The target is an SCP2 domain-containing protein from an Actinomycetes bacterium.

Target sequence: MKLLSDEWLAFVSEQAAALPRSEGASLVMQHVVSGSPSGKVQCWVELRDGELVDLAVGKRADATCTITWTYEDALAALRGADLDVAFMRGRLKLDGDYRSFMYDLRPVFASPEGQALLAAVRSVTED

Starting binder: SLEAEARRLLREKRAMFPVRHVLNLQVLDLEELIEEVQEEEGAAAEENPDVQDYRAQIAVLQGKQAKNYNEWLPVRAAHEATVALI

Here is the predicted structure of the unmutated complex.
Amino acid sequence: MKLLSDEWLAFVSEQAAALPRSEGASLVMQHVVSGSPSGKVQCWVELRDGELVDLAVGKRADATCTITWTYEDALAALRGADLDVAFMRGRLKLDGDYRSFMYDLRPVFASPEGQALLAAVRSVTED
Amino acid sequence: SLEAEARRLLREKRAMFPVRHVLNLQVLDLEELIEEVQEEEGAAAEENPDVQDYRAQIAVLQGKQAKNYNEWLPVRAAHEATVALI
């Protein structure tokens, strides 16, 4: 599957059902991804206390945080690149409530279930 | 204790994210000001003294961003080393 394709997003949505409740990990993330095979891709993700509420291609007017990065940097992050380094080098640009993304999501993706999600998604994602 | 030292280092490490965030917003504000002049003046904007001043301010902020990153790296390394001893 290509990163951010419709089938990729559907797979992510399915795998995210296993994520544990994580109190306080609530936000609406707008992702803006440039340099994909299809050019610029926008998608949004809504989490409520660590649980996936919904995700879709497009723009979400009430997004609480906007994450801007390249397709290549997003692939690298999926493959284990350090998000703290990406942020501190300006490869991951955040606008709005950056604390929700950088701090509140950390326990979700550090959990065994979060790591299993990343591994499953990584295994089906093409270069 | 090692645990107390690890907590102190984690707090110090994380305290540098708000510093980077403020610097990023200051650069974005200046870039928006440049864009406004570019929309009105086109190529002539690059000769506008205000644009030249905004770009000089961005260069100063980029120096602060680099210093912030270079200060963050050793604190992160020390935190990781301390956790590994626990």

All structures and outcomes here are computed predictions that no experiment has verified.

Problem: What does L25H+W72N do to the starting binder?

Solution: The variant ranks lower and has no reliable pose. In the binder, Leu25 on helix 1 only grazes target Asp95, while Trp72 on helix 3 lies against target Asp84, Val85 and Met88. Losing the large ring is the likelier cause, though this round cannot separate the mutations. The parent, meaning the best design so far, changes only when a variant outranks it.

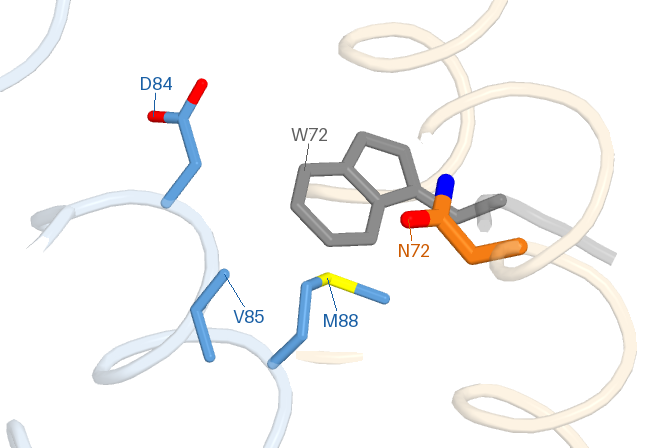
W72N near target Asp84, Val85 and Met88, with the old side chain gray, the new one orange and target residues blue. Dashes in these pictures mark polar contacts in a single prediction; the text counts only contacts that most of the models share.

Problem: How does W72M fare?

Solution: It underperforms in silico, with no dependable binding mode. Methionine is hydrophobic, but its thin, flexible chain probably cannot replace tryptophan's broad face against target Val85 and Met88.

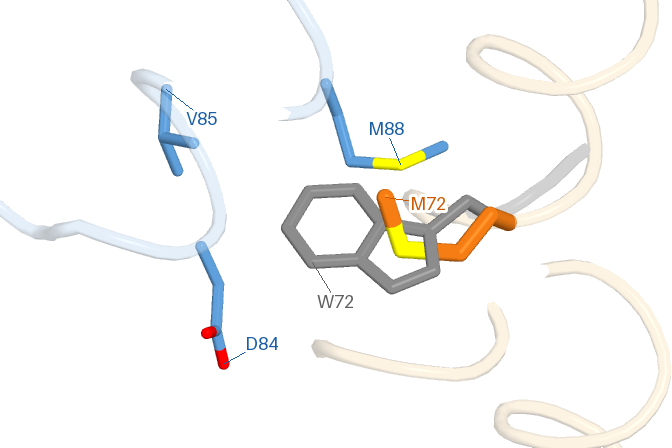
W72M laid onto the parent's pose, with target Asp84, Val85 and Met88.

Problem: What about W72K?

Solution: Predicted affinity is lower. Lysine could in principle pair with target Asp84, but no clear pose emerges, suggesting that charge is a poor trade for the ring's packing.

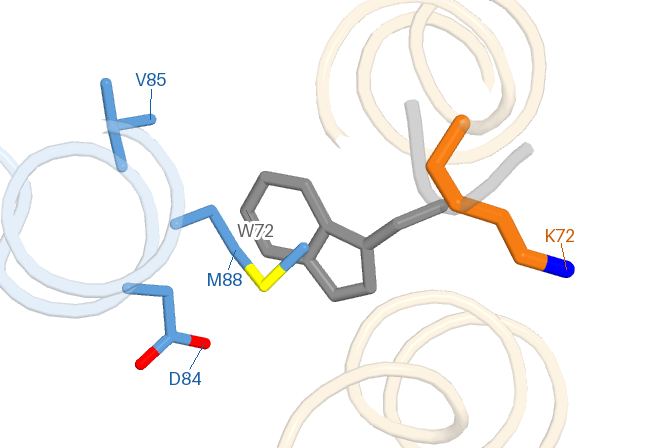
W72K beside target Asp84, Val85 and Met88.

Problem: What happens with W72R?

Solution: The predicted effect is negative, and the binder's placement is uncertain. Arginine has a flat end group, but may be too polar for target Val85 and Met88.

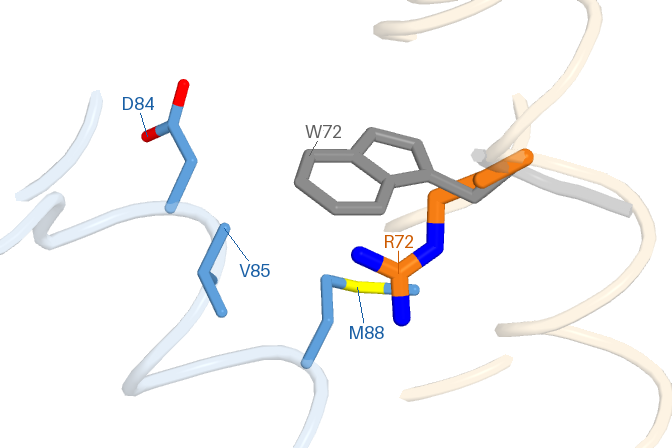
W72R overlaid on the parent's pose, near target Asp84, Val85 and Met88.

Problem: Where does W72Y rank?

Solution: About level with the parent, so Trp72 stays. Of the old contacts, tyrosine keeps only target Met88, while binder Arg76 now rests on target Val85. Since only tyrosine matches tryptophan in these rounds, the site seems to prefer an aromatic ring.

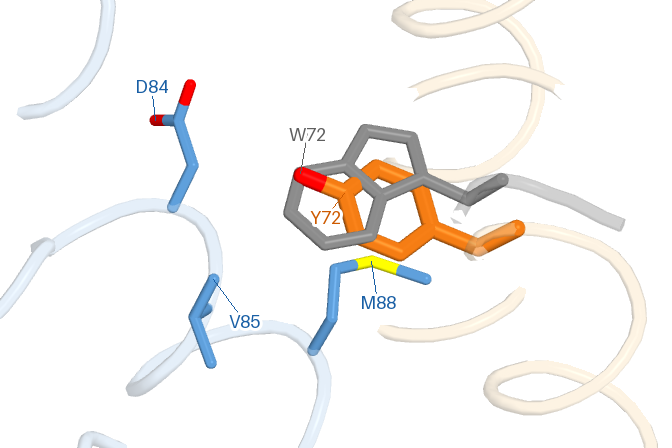
W72Y with target Asp84, Val85 and Met88.

Problem: What is the effect of M16L, on helix 1?

Solution: Predicted affinity is essentially unchanged, and Met16 stays. Both hydrophobic side chains merely brush target Met88.

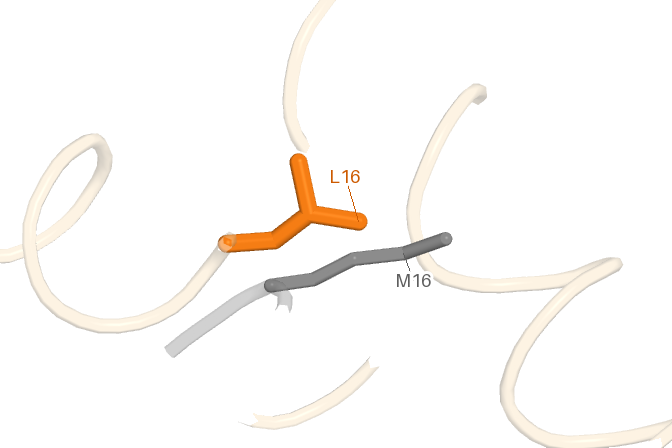
M16L, with no target residue close enough to draw.

Problem: How does R20S+Y69D, spanning helices 1 and 3, compare?

Solution: It ranks far higher and becomes the parent. Like the arginine it replaces, binder Ser20 touches target Met88 and hydrogen-bonds to its backbone, though it gives up target Phe87. Binder Asp69 keeps tyrosine's contacts with target Met88 and Arg89 and adds a salt bridge to that arginine. Elsewhere, binder Leu28 meets target Thr68, and binder Glu35 pairs with target Lys40. A smaller residue 20 may let helix 1 settle while Asp69 supplies a complementary charge, but neither mutation is tested alone.

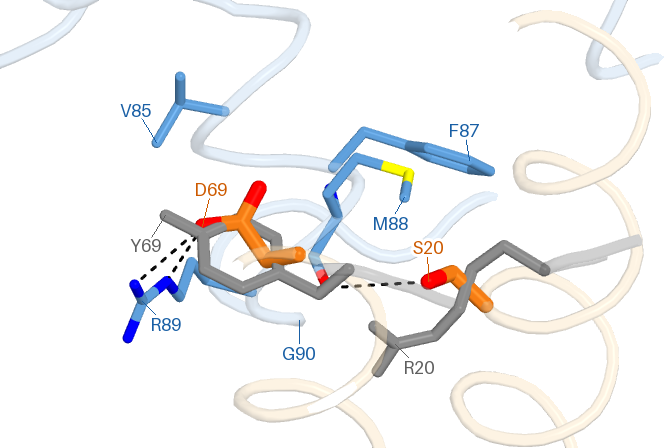
R20S+Y69D among target Val85, Phe87, Met88, Arg89 and Gly90.

Problem: What follows from F17Y+Q65E?

Solution: Predicted affinity is far lower, with no trustworthy pose. Binder Phe17 nestles among target Asp84, Phe87, Met88, Met102 and Tyr103, a largely nonpolar site where a hydroxyl may be costly to bury. Binder Gln65, on helix 3, touches target Arg89, so its replacement could also contribute.

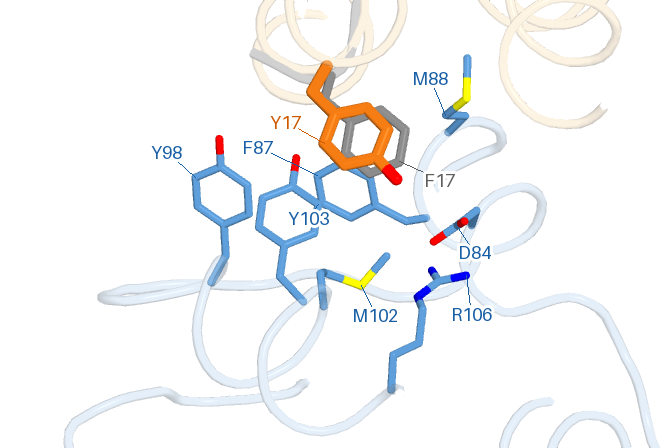
F17Y amid target residues including Phe87, Met88, Met102 and Tyr103.

Problem: How does H21I+N24T, on helix 1, perform?

Solution: It underperforms badly in silico and cannot be placed reliably. In the parent, His21 leans on target Tyr98, while Asn24 touches target Lys93 and hydrogen-bonds to the backbone of target Phe87. Threonine may be too short for that bond, and branched isoleucine may fit poorly against the tyrosine.

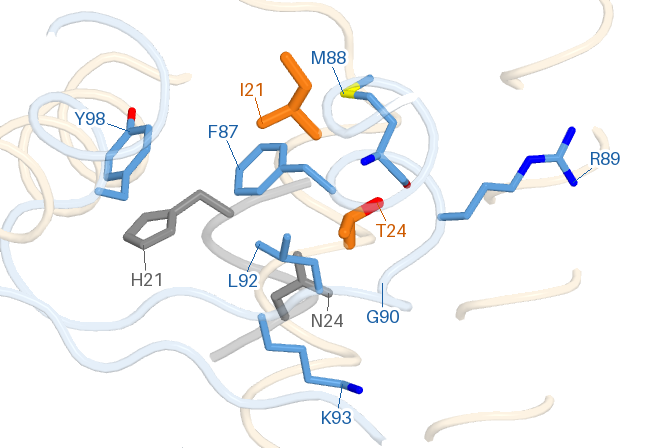
H21I+N24T laid onto the parent's pose, near target Phe87, Lys93 and Tyr98.

Problem: What does L25E do?

Solution: It is predicted to destabilize the complex. Binder Leu25 now rests against target Asp95, and glutamate puts a like charge there, probably causing repulsion. Binder Ser20 gains contact with target Phe87 but loses its hydrogen bond to target Met88.

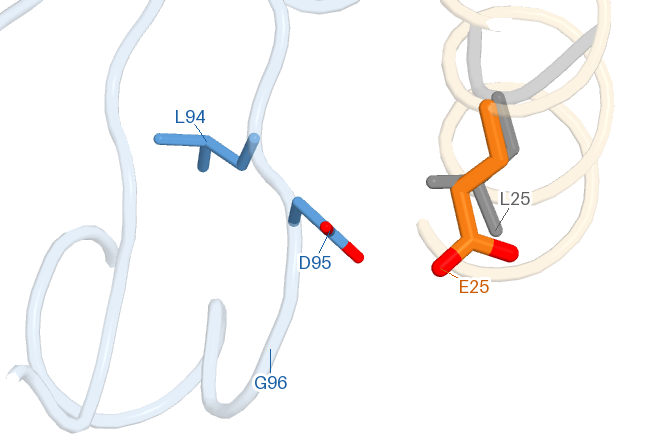
L25E beside target Leu94, Asp95 and Gly96.

Problem: And M16D?

Solution: The variant ranks far lower and lacks a convincing pose. The slight contact between binder Met16 and target Met88 does not explain this. Aspartate forms helices less readily than methionine or leucine, so it may weaken helix 1.

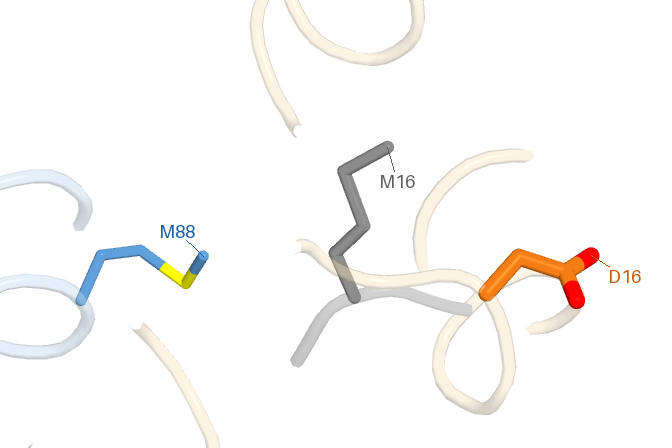
M16D overlaid on the parent's pose, with target Met88.

Problem: How does Q65D compare with the parent?

Solution: Its predicted affinity is lower. Binder Gln65 lies against target Arg89, whereas aspartate only skims target Met88, Arg89 and Gly90. It seems too short to keep the packing or exploit the arginine's opposite charge.

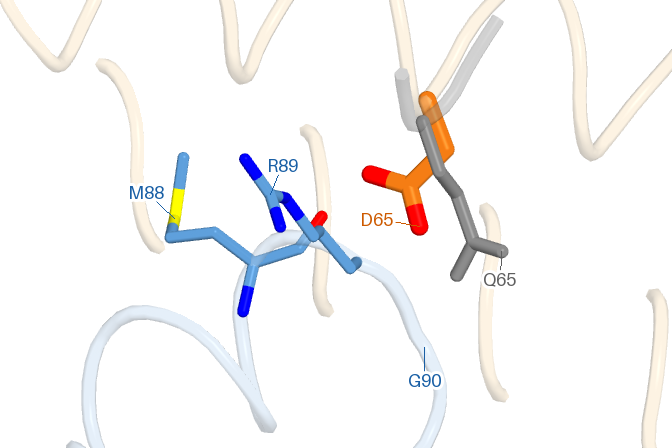
Q65D near target Met88, Arg89 and Gly90.

Problem: What comes of H21R?

Solution: It outperforms the parent in silico and is carried forward. Arginine retains histidine's contact with target Tyr98 and reaches further across the target, touching Phe87, forming a salt bridge with Asp95 and hydrogen-bonding to the backbone of Leu94 and Gly96. Binder Asn24 also gains a bond to the backbone of target Leu92. These gains apparently outweigh the loss of binder Ser20's hydrogen bond and some packing by binder Val27 and Asp69.

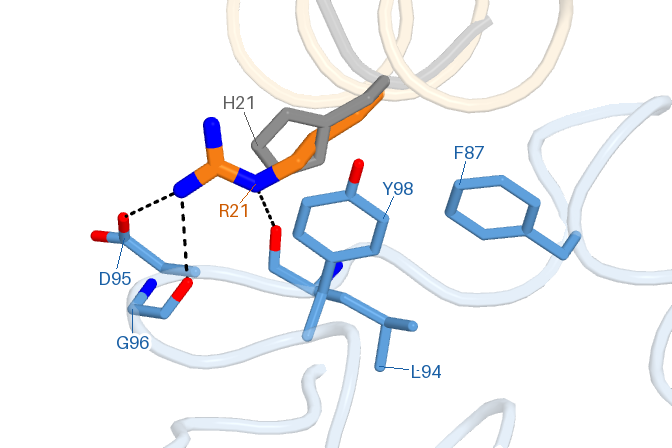
H21R with target Phe87, Leu94, Asp95, Gly96 and Tyr98.

Problem: Where does L25I rank?

Solution: Lower than the parent. Isoleucine still contacts target Asp95, but binder Arg21 and Asn24 lose their bonds to the target backbone at Leu94 and Leu92, respectively. Branching closer to the helix may nudge these neighbors out of position.

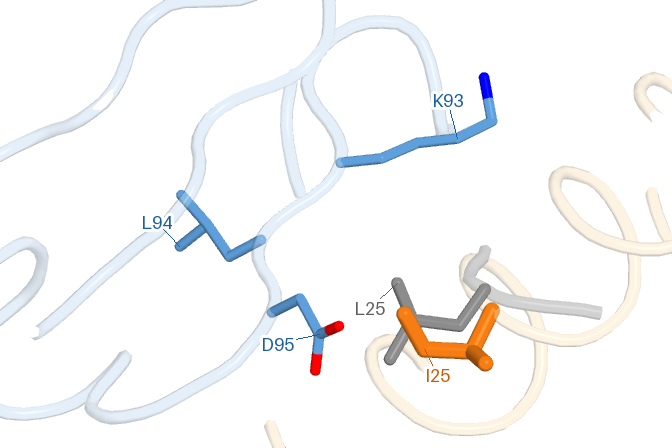
L25I beside target Lys93, Leu94 and Asp95.

Problem: What is the result of L25Q+E31A?

Solution: The predicted effect is strongly negative. Neither new residue holds a steady contact, so the binder loses Leu25's packing against target Asp95 and Glu31's salt bridge to target Lys93. Binder Arg21 also loses its bond to target Gly96, and binder Leu28 leaves target Thr68. Added packing between binder Asp69 and target Arg89 evidently cannot compensate.

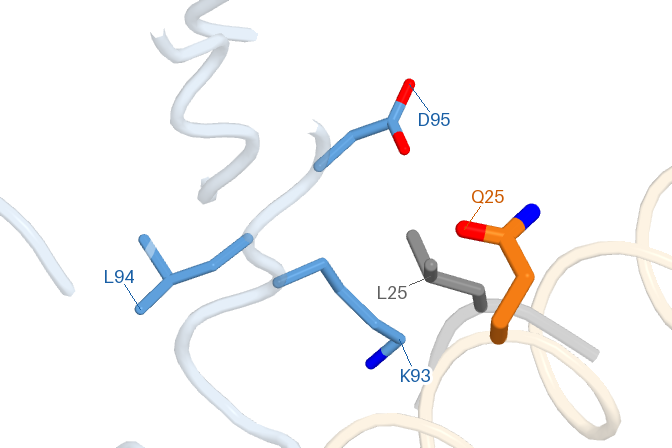
L25Q near target Lys93, Leu94 and Asp95.

Problem: How does L25Y fare?

Solution: It ranks far lower, without a well-defined pose. The ring may be too bulky for the space leucine fills beside target Asp95. Together with the other substitutions here, this suggests a need for leucine's particular shape.

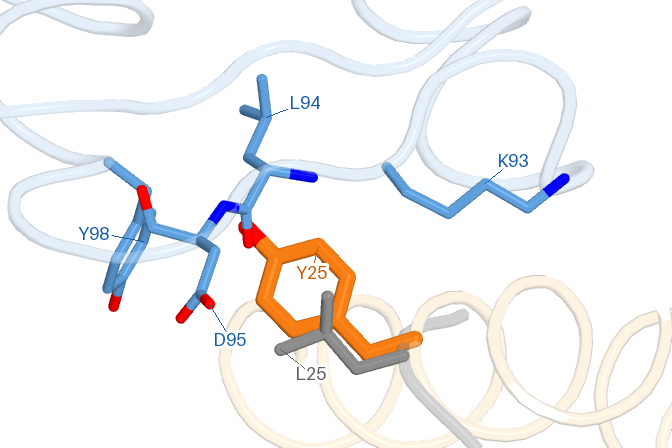
L25Y laid onto the parent's pose, with target Lys93, Leu94, Asp95 and Tyr98.

Problem: What happens with F17L+S20L?

Solution: The pair is predicted to destabilize the complex greatly, leaving its geometry uncertain. Leucine may underfill the site of binder Phe17, or crowd target Met88 where the small binder Ser20 sits. Either or both could be responsible.

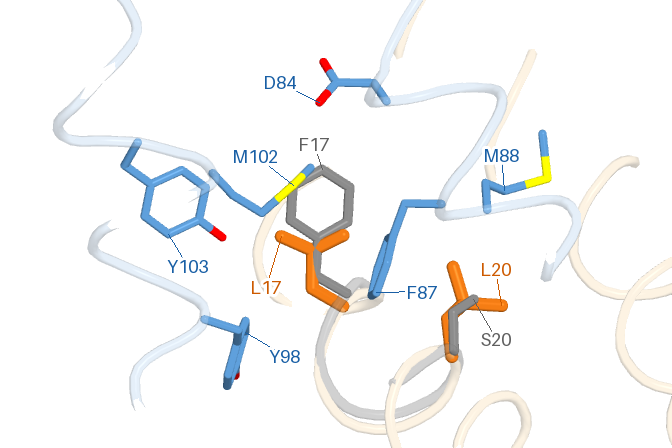
F17L+S20L among target residues including Phe87, Met88, Met102 and Tyr103.

Problem: What about V27E+D69F?

Solution: The predicted effect is neutral, and the parent stays. Binder Val27 hardly reaches target Lys93; Glu27 forms a salt bridge with it, but binder Glu31 loses its own. Binder Phe69 trades the salt bridge to target Arg89 for packing against target Val85, Met88 and Arg89, and binder Ser20 and Gln65 add contacts. Gains and losses seem to cancel.

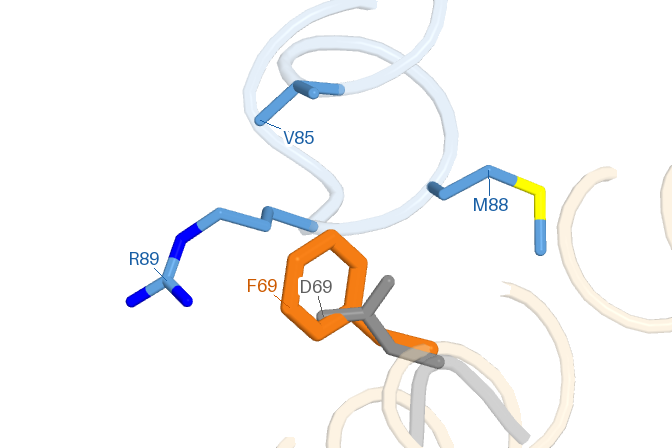
D69F with target Val85, Met88 and Arg89.

Problem: How does M16F+E32N, on helix 1, compare?

Solution: Predicted affinity is higher, and both mutations are kept. The contacts do not explain why: binder Phe16 grazes target Met88 as methionine does, and binder position 32 has no steady contact before or after. Binder Ser20 gains contact with target Phe87, while binder Arg21 loses that contact and its bond to target Leu94.

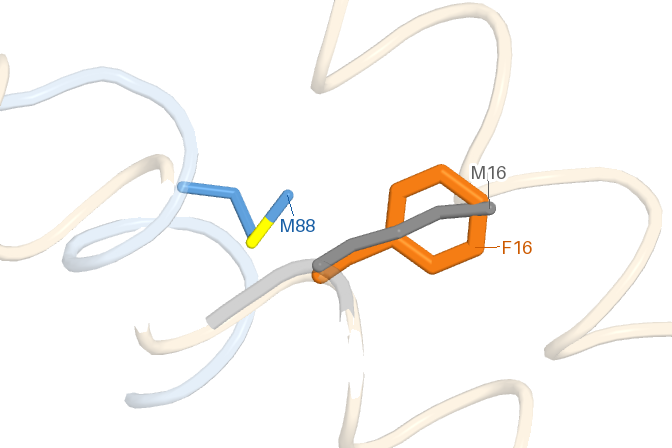
M16F beside target Met88.

The best design carries M16F+R20S+H21R+E32N+Y69D, ranks far higher than the start and has a confidently predicted interface.

Final binder: SLEAEARRLLREKRAFFPVSRVLNLQVLDLENLIEEVQEEEGAAAEENPDVQDYRAQIAVLQGKQAKNDNEWLPVRAAHEATVALI

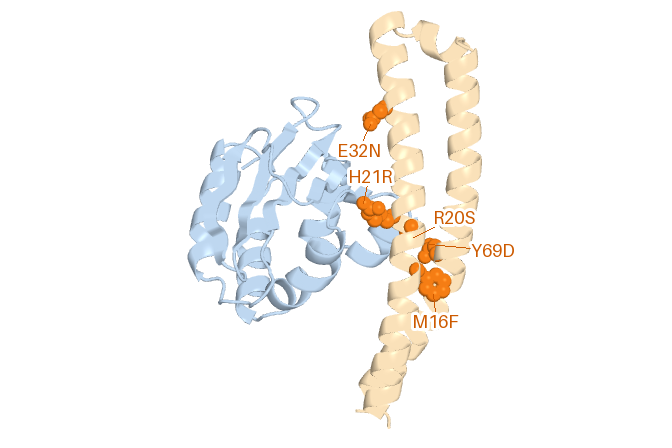
The final complex, with the target pale blue, the binder pale orange and side chains that differ from the start as orange spheres.

The predictions favor aromatic anchors on the target's nonpolar surface: binder Phe17 against target Phe87, Met88, Met102 and Tyr103, and tryptophan or tyrosine at binder position 72 against target Met88. Along helix 1, they favor a long, positive Arg21 reaching target Asp95 and Tyr98, with leucine beside it at 25. Small Ser20, Asn24 bonding to the target backbone, and Asp69 facing target Arg89 are supported too, although, like Phe17, they are tested only in paired mutations.

In the final model, binder Leu28 covers target Thr68 and Lys93, and binder Glu31, Glu35 and Arg76 pair with target Lys93, Lys40 and Asp82, respectively. The predictions favor keeping binder position 16 hydrophobic, and avoiding nonaromatic residues at 72, aspartate at 16 or 65, and acidic, beta-branched or bulky aromatic side chains at 25.